# Antibody substitutions at the surface of a bacterial cation transporter

The target, a bacterial cation transporter or one domain of it: MGKNIKEIKFQAEGITCTACAIDMENILLDKKGVLDVSVSYMEGLINICYAPDEIDRRDIIYNLRKLGLKIKPLSG

The starting antibody Fv: VH: QVQLQQSGAELVRPGASVTLSCKASGYTSTIYNIHWVKQTPVHGLEWIGTINLKYGDAAYNQKFKGKAILTAGKSSSTAYMELRSLTSEDSAVYYCTGRYNYLFYWGQGTLVTVSA VL: DVVMTQTPLSLPVSLGDQASISCRSSQSDPLSILFAQYHWYLQKPGQSPNLLIYKVSNRASGVPDRFSGSGSGTDFTLKISRVEAEDLGVYFCSQHLSYRFTFGGGTKLEIK

Structure prediction before any mutation:
Amino acid sequence: MGKNIKEIKFQAEGITCTACAIDMENILLDKKGVLDVSVSYMEGLINICYAPDEIDRRDIIYNLRKLGLKIKPLSG
Amino acid sequence: QVQLQQSGAELVRPGASVTLSCKASGYTSTIYNIHWVKQTPVHGLEWIGTINLKYGDAAYNQKFKGKAILTAGKSSSTAYMELRSLTSEDSAVYYCTGRYNYLFYWGQGTLVTVSA
Amino acid sequence: DVVMTQTPLSLPVSLGDQASISCRSSQSDPLSILFAQYHWYLQKPGQSPNLLIYKVSNRASGVPDRFSGSGSGTDFTLKISRVEAEDLGVYFCSQHLSYRFTFGGGTKLEIK
């Protein structure tokens, strides 16, 4: 059961409050293949750990944009 | 209120396997991940791995790959950890911990004693 | 990989004293430093760890305001303004980064 795990980081605009960041983390954690999420309101930063066999980078970006975020990948 | 209830203490022989459980209750539909942690006097607290309760995906500390196997029981909100090929070095208290809205809740711990 | 160095290892106090516990992460990657989350836990005698402070300075629900956390980058401090008997136990810091956790070695807060 030890799947290959990848990490992707973003700079983001559109995170408007701390409660909003928590809600975004919970929404993203509910997606199949997402193992960990960190959303920083103060720094505008998003980190996502995922299983590429279950969700790919395009789907992650789509879900982030669907939340209303303007994103730029940083690394990974 | 979130609660994590762990299975009872285990006394096992070297070479055997044991499976520990951790059941989440309360607002369990919002706990997605259970983290397993080993505590010994020598090494303190060591993260073993993380299991997603909804989808069963697991990630491991490299040190514990092959030693620990993490699984999830979807209908029971229960995480399981199998410890394989037990030695005296596996004697420890094992905790599960889960996040709910940035808060980390801990189970009461399960003592595993490996003795000939 | 990452080591959380916690000092002191033992902290004898009298009730009513101020206590201060330090934690340092060996993390050197600038992005990892930005994304890492730092937490403090108290393990009272015979109990499991309980969250005190999350994300450097935020008190968990029910934690008295005599507990405060501070720090930035890789250096973090937990302070107790007036130690009470229920504060005794072992304090741990942790770094949570990308589903991985690293814990400090612990600080035993005990009566002189």
């Amino acid at each position: 059961m030890g799947k290959n795990i990848k990490e992707i980081k973003f700079q983001a605009e559109g995170i408007t409050c701390t409660a909003c960041a928590i809600d975004m983390e919970n929404i993203l954690l509910d997606k199949k293949g997402v193992l960990d999420v960190s959303v920083s309101y103060m720094e505008g930063l998003i980190n996502i750990c995922y299983a590429p066999d279950e969700i790919d980078r395009r789907d992650i970006i789509y879900n982030l944009r669907k939340l209303g975020l303007k994103i730029k990948p940083l690394s990974g | 209120q979130v609660q994590l209830q762990q299975s009872g203490a285990e006394l096992v022989r070297p070479g055997a396997s044991v499976t520990l459980s951790c059941k989440a209750s309360g607002y369990t539909s919002t706990i997605y991940n259970i983290h397993w942690v080993k505590q010994t006097p020598v090494h303190g607290l060591e993260w073993i791995g993380t299991i997603n309760l909804k989808y069963g995906d697991a990630a491991y500390n490299q040190k514990f790959k092959g030693k620990a196997i993490l699984t999830a029981g979807k209908s029971s909100s229960t995480a399981y950890m199998e410890l394989r090929s037990l030695t005296s070095e596996d004697s420890a208290v094992y905790y599960c911990t889960g996040r709910y809205n940035y808060l980390f809740y801990w189970g009461q711990g399960t003592l595993v004693t490996v003795s000939a | 990989d990452v080591v959380m160095t916690q000092t002191p290892l033992s902290l004898p106090v009298s009730l009513g004293d101020q206590a201060s516990i330090s934690c340092r992460s060996s993390q050197s990657d600038p992005l990892s430093i930005l994304f890492a989350q730092y937490h403090w836990y108290l393990q009272k005698p015979g109990q499991s760890p309980n969250l005190l402070i999350y994300k450097v300075s935020n008190r968990a629900s029910g934690v008295p305001d005599r507990f405060s956390g501070s720090g930035s980058g890789t250096d973090f401090t937990l302070k107790i303004s007036r130690v009470e008997a229920e504060d005794l136990g072992v304090y741990f810091c942790s770094q949570h980064l990308s589903y991985r956790f690293t814990f400090g070695g612990g600080t035993k807060l005990e009566i002189k």

The site spans a helix running through Ile22 and Asp30, the following loop, and neighboring strands. Heavy- and light-chain residues carry the prefixes H: and L:, while target residues have none; numbering is sequential along each chain. All structures and outcomes here are computed, with no affinity measurements behind them. Each mutant is built from and compared with the reference, the best design so far.

## 1. H:p.Tyr32Lys

Problem: In CDR-H1, H:Tyr32 rests against Asn26 and Leu29. What does lysine do here?

Solution: It is predicted to stabilize the complex greatly, and this mutant becomes the reference. H:Lys32 keeps both contacts and adds a salt bridge to Asp30. Its long carbon chain probably preserves the packing while delivering a complementary charge.

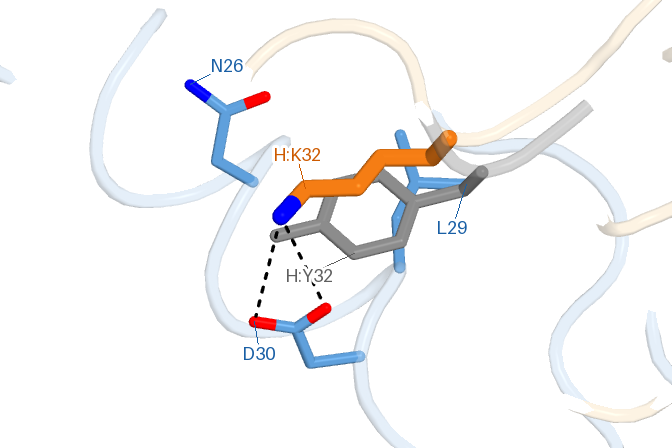
H:p.Tyr32Lys beside Asn26, Leu29 and Asp30, with the old side chain gray, the new one orange and target residues blue. The close-ups each come from a single predicted structure, whose polar contacts are dashed; the text goes by what most predictions agree on, which may be fewer bonds.

## 2. H:p.Tyr55Asn

Problem: H:Tyr55 in CDR-H2 hydrogen-bonds to the Asp30 backbone and lies against Lys31 and Lys32. How does asparagine compare?

Solution: Strong destabilization is predicted, and no reliable binding arrangement emerges. In this reference, the ring's packing may be hard to spare.

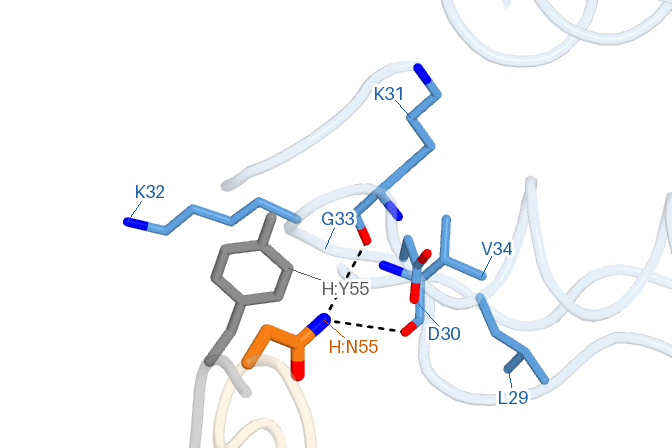
H:p.Tyr55Asn with the target stretch from Leu29 to Val34.

## 3. H:p.Asn101Trp

Problem: H:Asn101 in CDR-H3 touches Ile22. What follows from tryptophan?

Solution: The substitution is predicted to destabilize the complex. H:Trp101 still meets Ile22, and polar contacts appear elsewhere, but H:Tyr102 loses its hydrogen bond to the Val39 backbone. The bulk may shift the loop, though the contacts give no clear explanation.

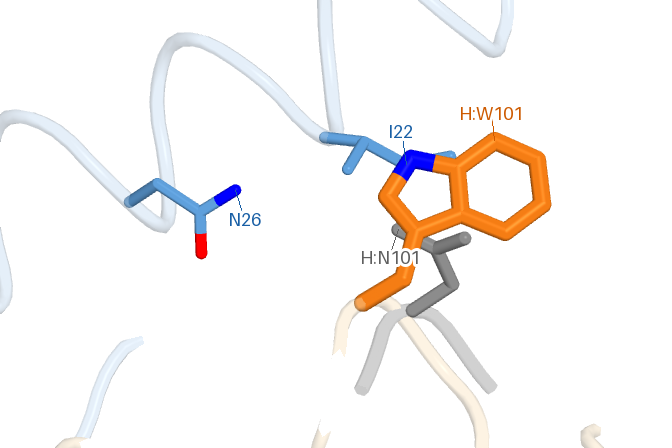
H:p.Asn101Trp near Ile22 and Asn26.

## 4. H:p.Tyr55Pro and L:p.His96Phe

Problem: H:Tyr55 contacts Asp30, Lys31 and Lys32, while L:His96 in CDR-L3 grazes Asp36. What if they become proline and phenylalanine?

Solution: The pair is predicted to destabilize the complex severely, leaving its geometry uncertain. Proline removes the aromatic ring and constrains the backbone, but neither substitution is tested alone.

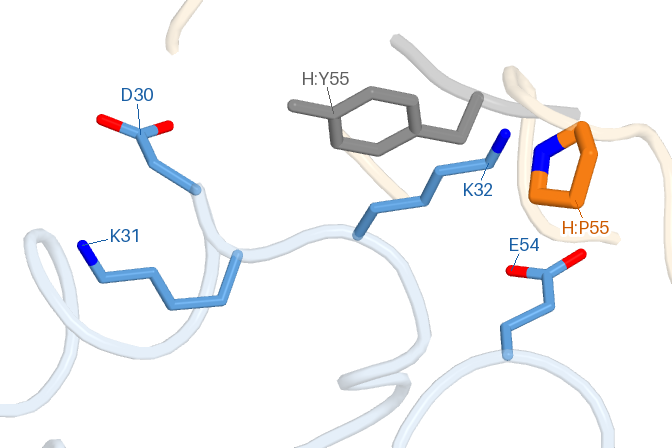
H:p.Tyr55Pro with Asp30, Lys31, Lys32 and Glu54.

## 5. L:p.Phe35Ile

Problem: L:Phe35 in CDR-L1 covers Lys9, Leu45, Ile46, Asn47 and Leu74. How does isoleucine fare?

Solution: Marked destabilization is predicted, with no dependable placement of the antibody. Although hydrophobic, isoleucine probably cannot cover these strands as a flat ring does.

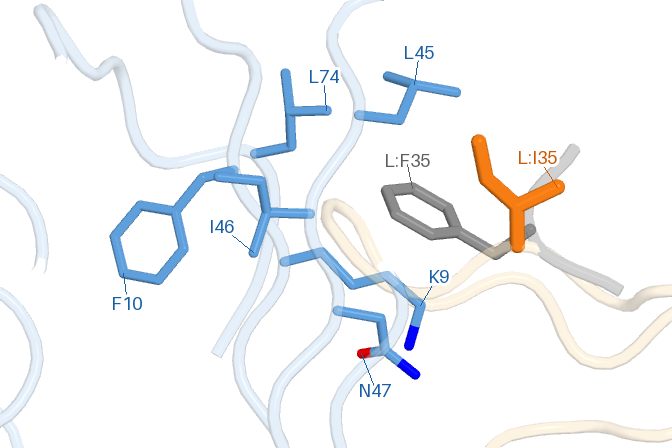
L:p.Phe35Ile overlaid on the reference pose, near Lys9, Leu45, Asn47 and Leu74.

## 6. L:p.Ser98Ala

Problem: L:Ser98 in CDR-L3 hydrogen-bonds to Glu7 and Asn47. What is the effect of alanine?

Solution: The complex is predicted to be less stable. L:Ala98 only brushes Glu7, Asp36, Asn47 and Cys49, and a few contacts elsewhere disappear. Losing the hydroxyl's bonds while retaining a side chain may be a poor trade in this reference.

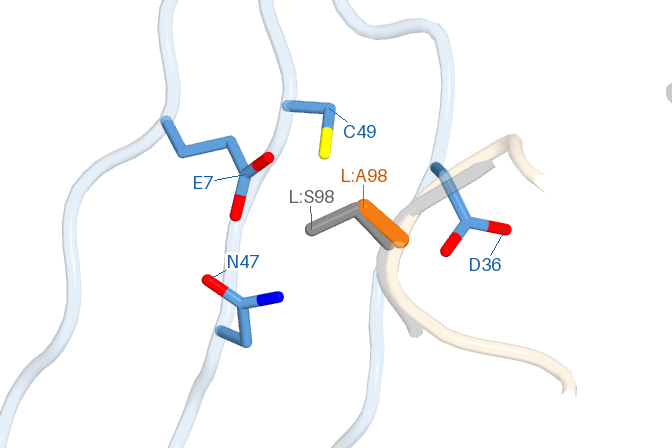
L:p.Ser98Ala among Glu7, Asp36, Asn47 and Cys49.

## 7. H:p.Asn33Asp and L:p.Phe35Leu

Problem: H:Asn33 in CDR-H1 hydrogen-bonds to the backbone of target Leu35, and L:Phe35 covers the strands around Leu45. What do aspartate and leucine do together?

Solution: They are predicted to destabilize the complex sharply, and no trustworthy structure results. One removes a hydrogen-bond donor and the other a ring; this mutant cannot separate their effects.

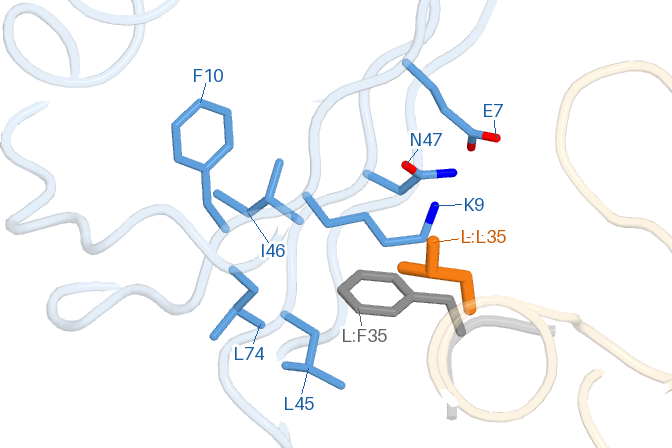
L:p.Phe35Leu overlaid on the reference pose, near Lys9, Leu45, Asn47 and Leu74.

## 8. H:p.Asn33Asp

Problem: H:Asn33 bonds to the Leu35 backbone. What happens with aspartate alone?

Solution: This too is predicted to destabilize the complex greatly, leaving the binding mode unresolved. Aspartate cannot donate the amide's hydrogen bond and may repel Asp36. It could account for mutant 7, so the effect of L:p.Phe35Leu remains unknown.

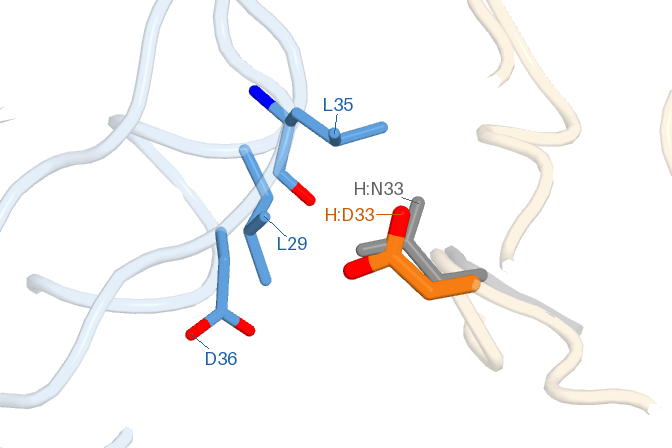
H:p.Asn33Asp overlaid on the reference pose, with Leu29, Leu35 and Asp36.

## 9. L:p.Phe35Asp

Problem: The patch under L:Phe35 includes Lys9 as well as Leu45 and Leu74. How does aspartate suit it?

Solution: A large loss of stability is predicted, without a credible pose. Any attraction to Lys9 apparently cannot replace the ring's broad packing.

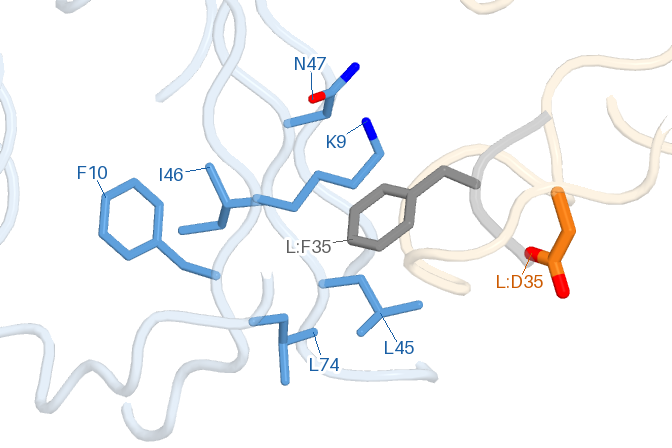
L:p.Phe35Asp overlaid on the reference pose, near Lys9, Leu45, Asn47 and Leu74.

## 10. H:p.Asp57Leu

Problem: H:Asp57 in CDR-H2 touches Lys3 and sits near Glu54. What does leucine change?

Solution: It is predicted to stabilize the complex substantially, giving a new reference. H:Leu57 nestles against Lys3, Ile5, Gly33, Val34, Leu35 and Ala51. H:Asn52 gains hydrogen bonds to the Leu29 and Val34 backbones, and H:Asn33 gains one to Asp36, although H:Ala58 loses its backbone bond to Lys3. Filling a largely nonpolar pocket and removing repulsion from Glu54 probably both help.

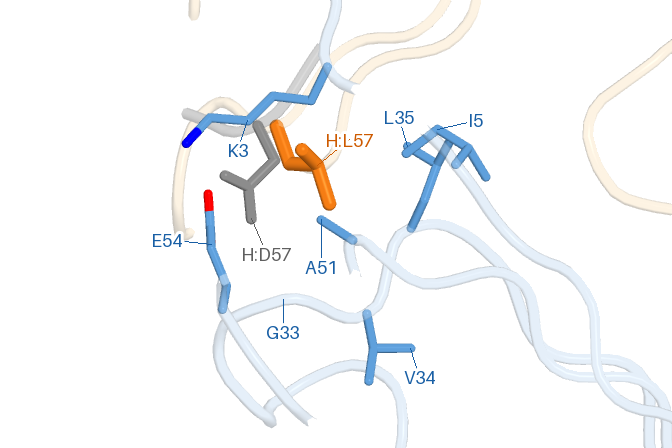
H:p.Asp57Leu among Lys3, Ile5, Val34, Leu35, Ala51 and Glu54.

## 11. H:p.Ile51Tyr and L:p.Tyr99Lys

Problem: H:Ile51 in CDR-H2 hardly reaches Leu35, while L:Tyr99 in CDR-L3 lies on Ile5, Leu35, Asp36 and Cys49. What comes of tyrosine and lysine, respectively?

Solution: Together they are predicted to destabilize the complex heavily, with no convincing arrangement found. Crowding by H:Tyr51, loss of the light-chain ring, or both could be responsible.

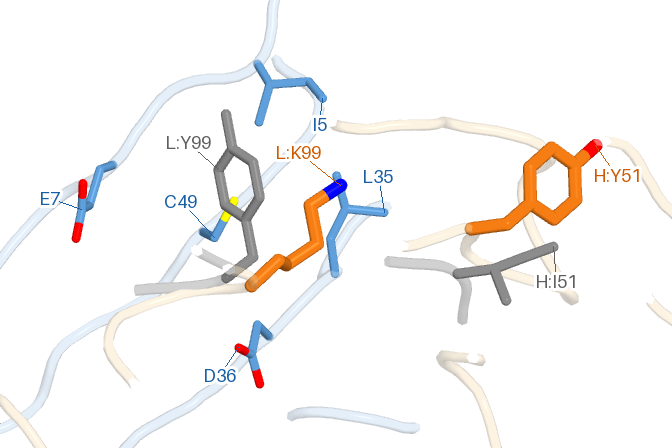
L:p.Tyr99Lys and H:p.Ile51Tyr with Ile5, Glu7, Leu35, Asp36 and Cys49.

## 12. L:p.Tyr99Arg

Problem: L:Tyr99 touches acidic Asp36 along with Ile5, Leu35 and Cys49. How does arginine perform?

Solution: The mutant is predicted to be far less stable, and its pose is uncertain. Despite the nearby acid, this mostly nonpolar patch seems to prefer a ring to a flexible cation.

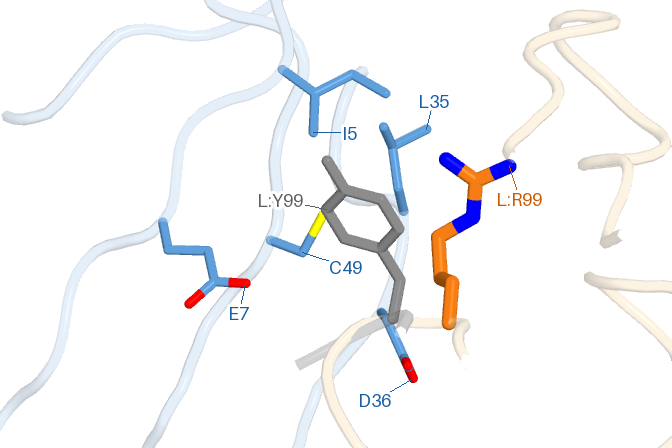
L:p.Tyr99Arg with Ile5, Glu7, Leu35, Asp36 and Cys49.

## 13. H:p.Ile51Leu

Problem: H:Ile51 makes only glancing contact with Leu35. What does its isomer do?

Solution: Predicted stability is essentially unchanged, so the reference stays. H:Leu51 is just as peripheral, which probably explains the tolerance.

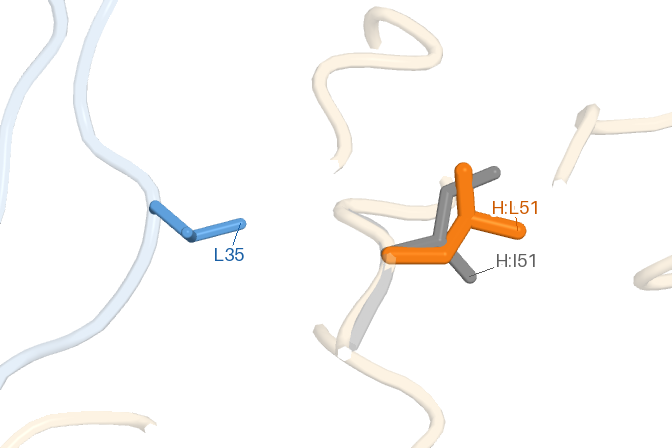
H:p.Ile51Leu beside target Leu35.

## 14. H:p.Tyr55Asn

Problem: H:Tyr55 still contacts Asp30, Lys31 and Lys32, but the reference now carries H:Leu57. What does asparagine do here?

Solution: It is predicted to leave the complex about as stable, and is not carried forward. H:Asn55 hydrogen-bonds to the Lys31 and Val34 backbones. Mutant 2 lacks H:Leu57, which may anchor the loop well enough to make the ring dispensable.

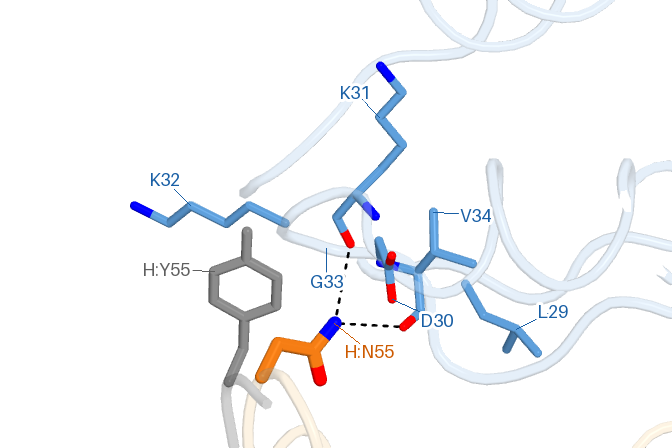
H:p.Tyr55Asn with target residues Leu29 through Val34.

## 15. H:p.Tyr102Asp and L:p.Ser98Gly

Problem: In this reference, H:Tyr102 in CDR-H3 only skims Val39, Ser40 and Tyr41, while L:Ser98 bonds to Glu7 and Asn47. What results from aspartate and glycine?

Solution: The pair is predicted to stabilize the complex and becomes the reference. The contacts do not explain this: H:Asp102 approaches the like-charged Glu25, L:Gly98 gives up the serine's bonds, and H:Arg99 loses a salt bridge to Asp36. Neither substitution can be credited individually.

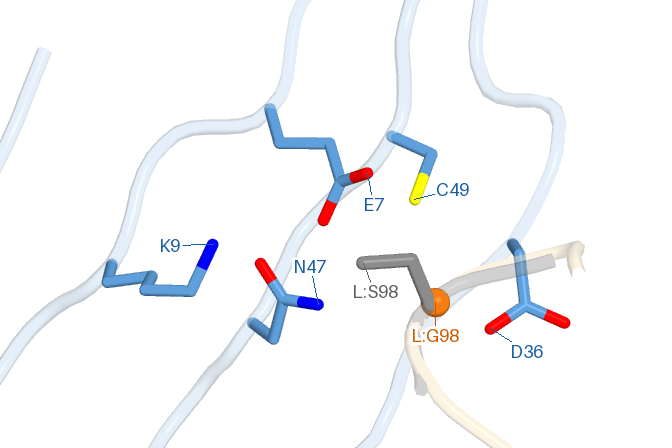
L:p.Ser98Gly with Glu7, Lys9, Asp36, Asn47 and Cys49.

## What the predictions favor

Mutant 15 is the best overall, predicted to form a far more stable complex than the starting antibody. It carries H:p.Tyr32Lys, H:p.Asp57Leu, H:p.Tyr102Asp and L:p.Ser98Gly.

Its sequence: VH: QVQLQQSGAELVRPGASVTLSCKASGYTSTIKNIHWVKQTPVHGLEWIGTINLKYGLAAYNQKFKGKAILTAGKSSSTAYMELRSLTSEDSAVYYCTGRYNDLFYWGQGTLVTVSA VL: DVVMTQTPLSLPVSLGDQASISCRSSQSDPLSILFAQYHWYLQKPGQSPNLLIYKVSNRASGVPDRFSGSGSGTDFTLKISRVEAEDLGVYFCSQHLGYRFTFGGGTKLEIK

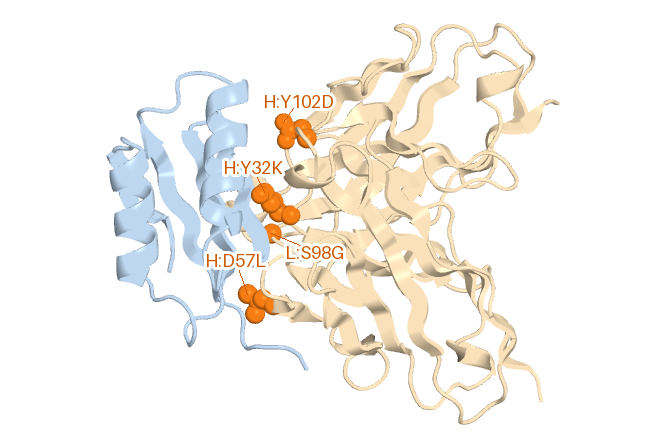
The whole final complex, with the target pale blue, the antibody pale orange and side chains that differ from the start as orange spheres.

The predictions favor positive charge facing the acidic helix, with H:Lys32 at Asp30 and the unvaried H:Arg99 at Glu25. They favor a hydrophobic side chain, H:Leu57, in the pocket by Ile5 and Val34, and a neutral amide, H:Asn33, against the Leu35 backbone. Aromatic rings suit L:Phe35, over the strands around Leu45, and L:Tyr99, over Ile5 and Cys49.

They argue against acids at H:33 or H:57, isoleucine or aspartate at L:35, arginine at L:99, tryptophan at H:101 and alanine at L:98. Other preferences depend on context: H:Tyr55 yields to asparagine without predicted cost only once H:Leu57 is present, and H:Asp102 and L:Gly98 are supported only as a pair.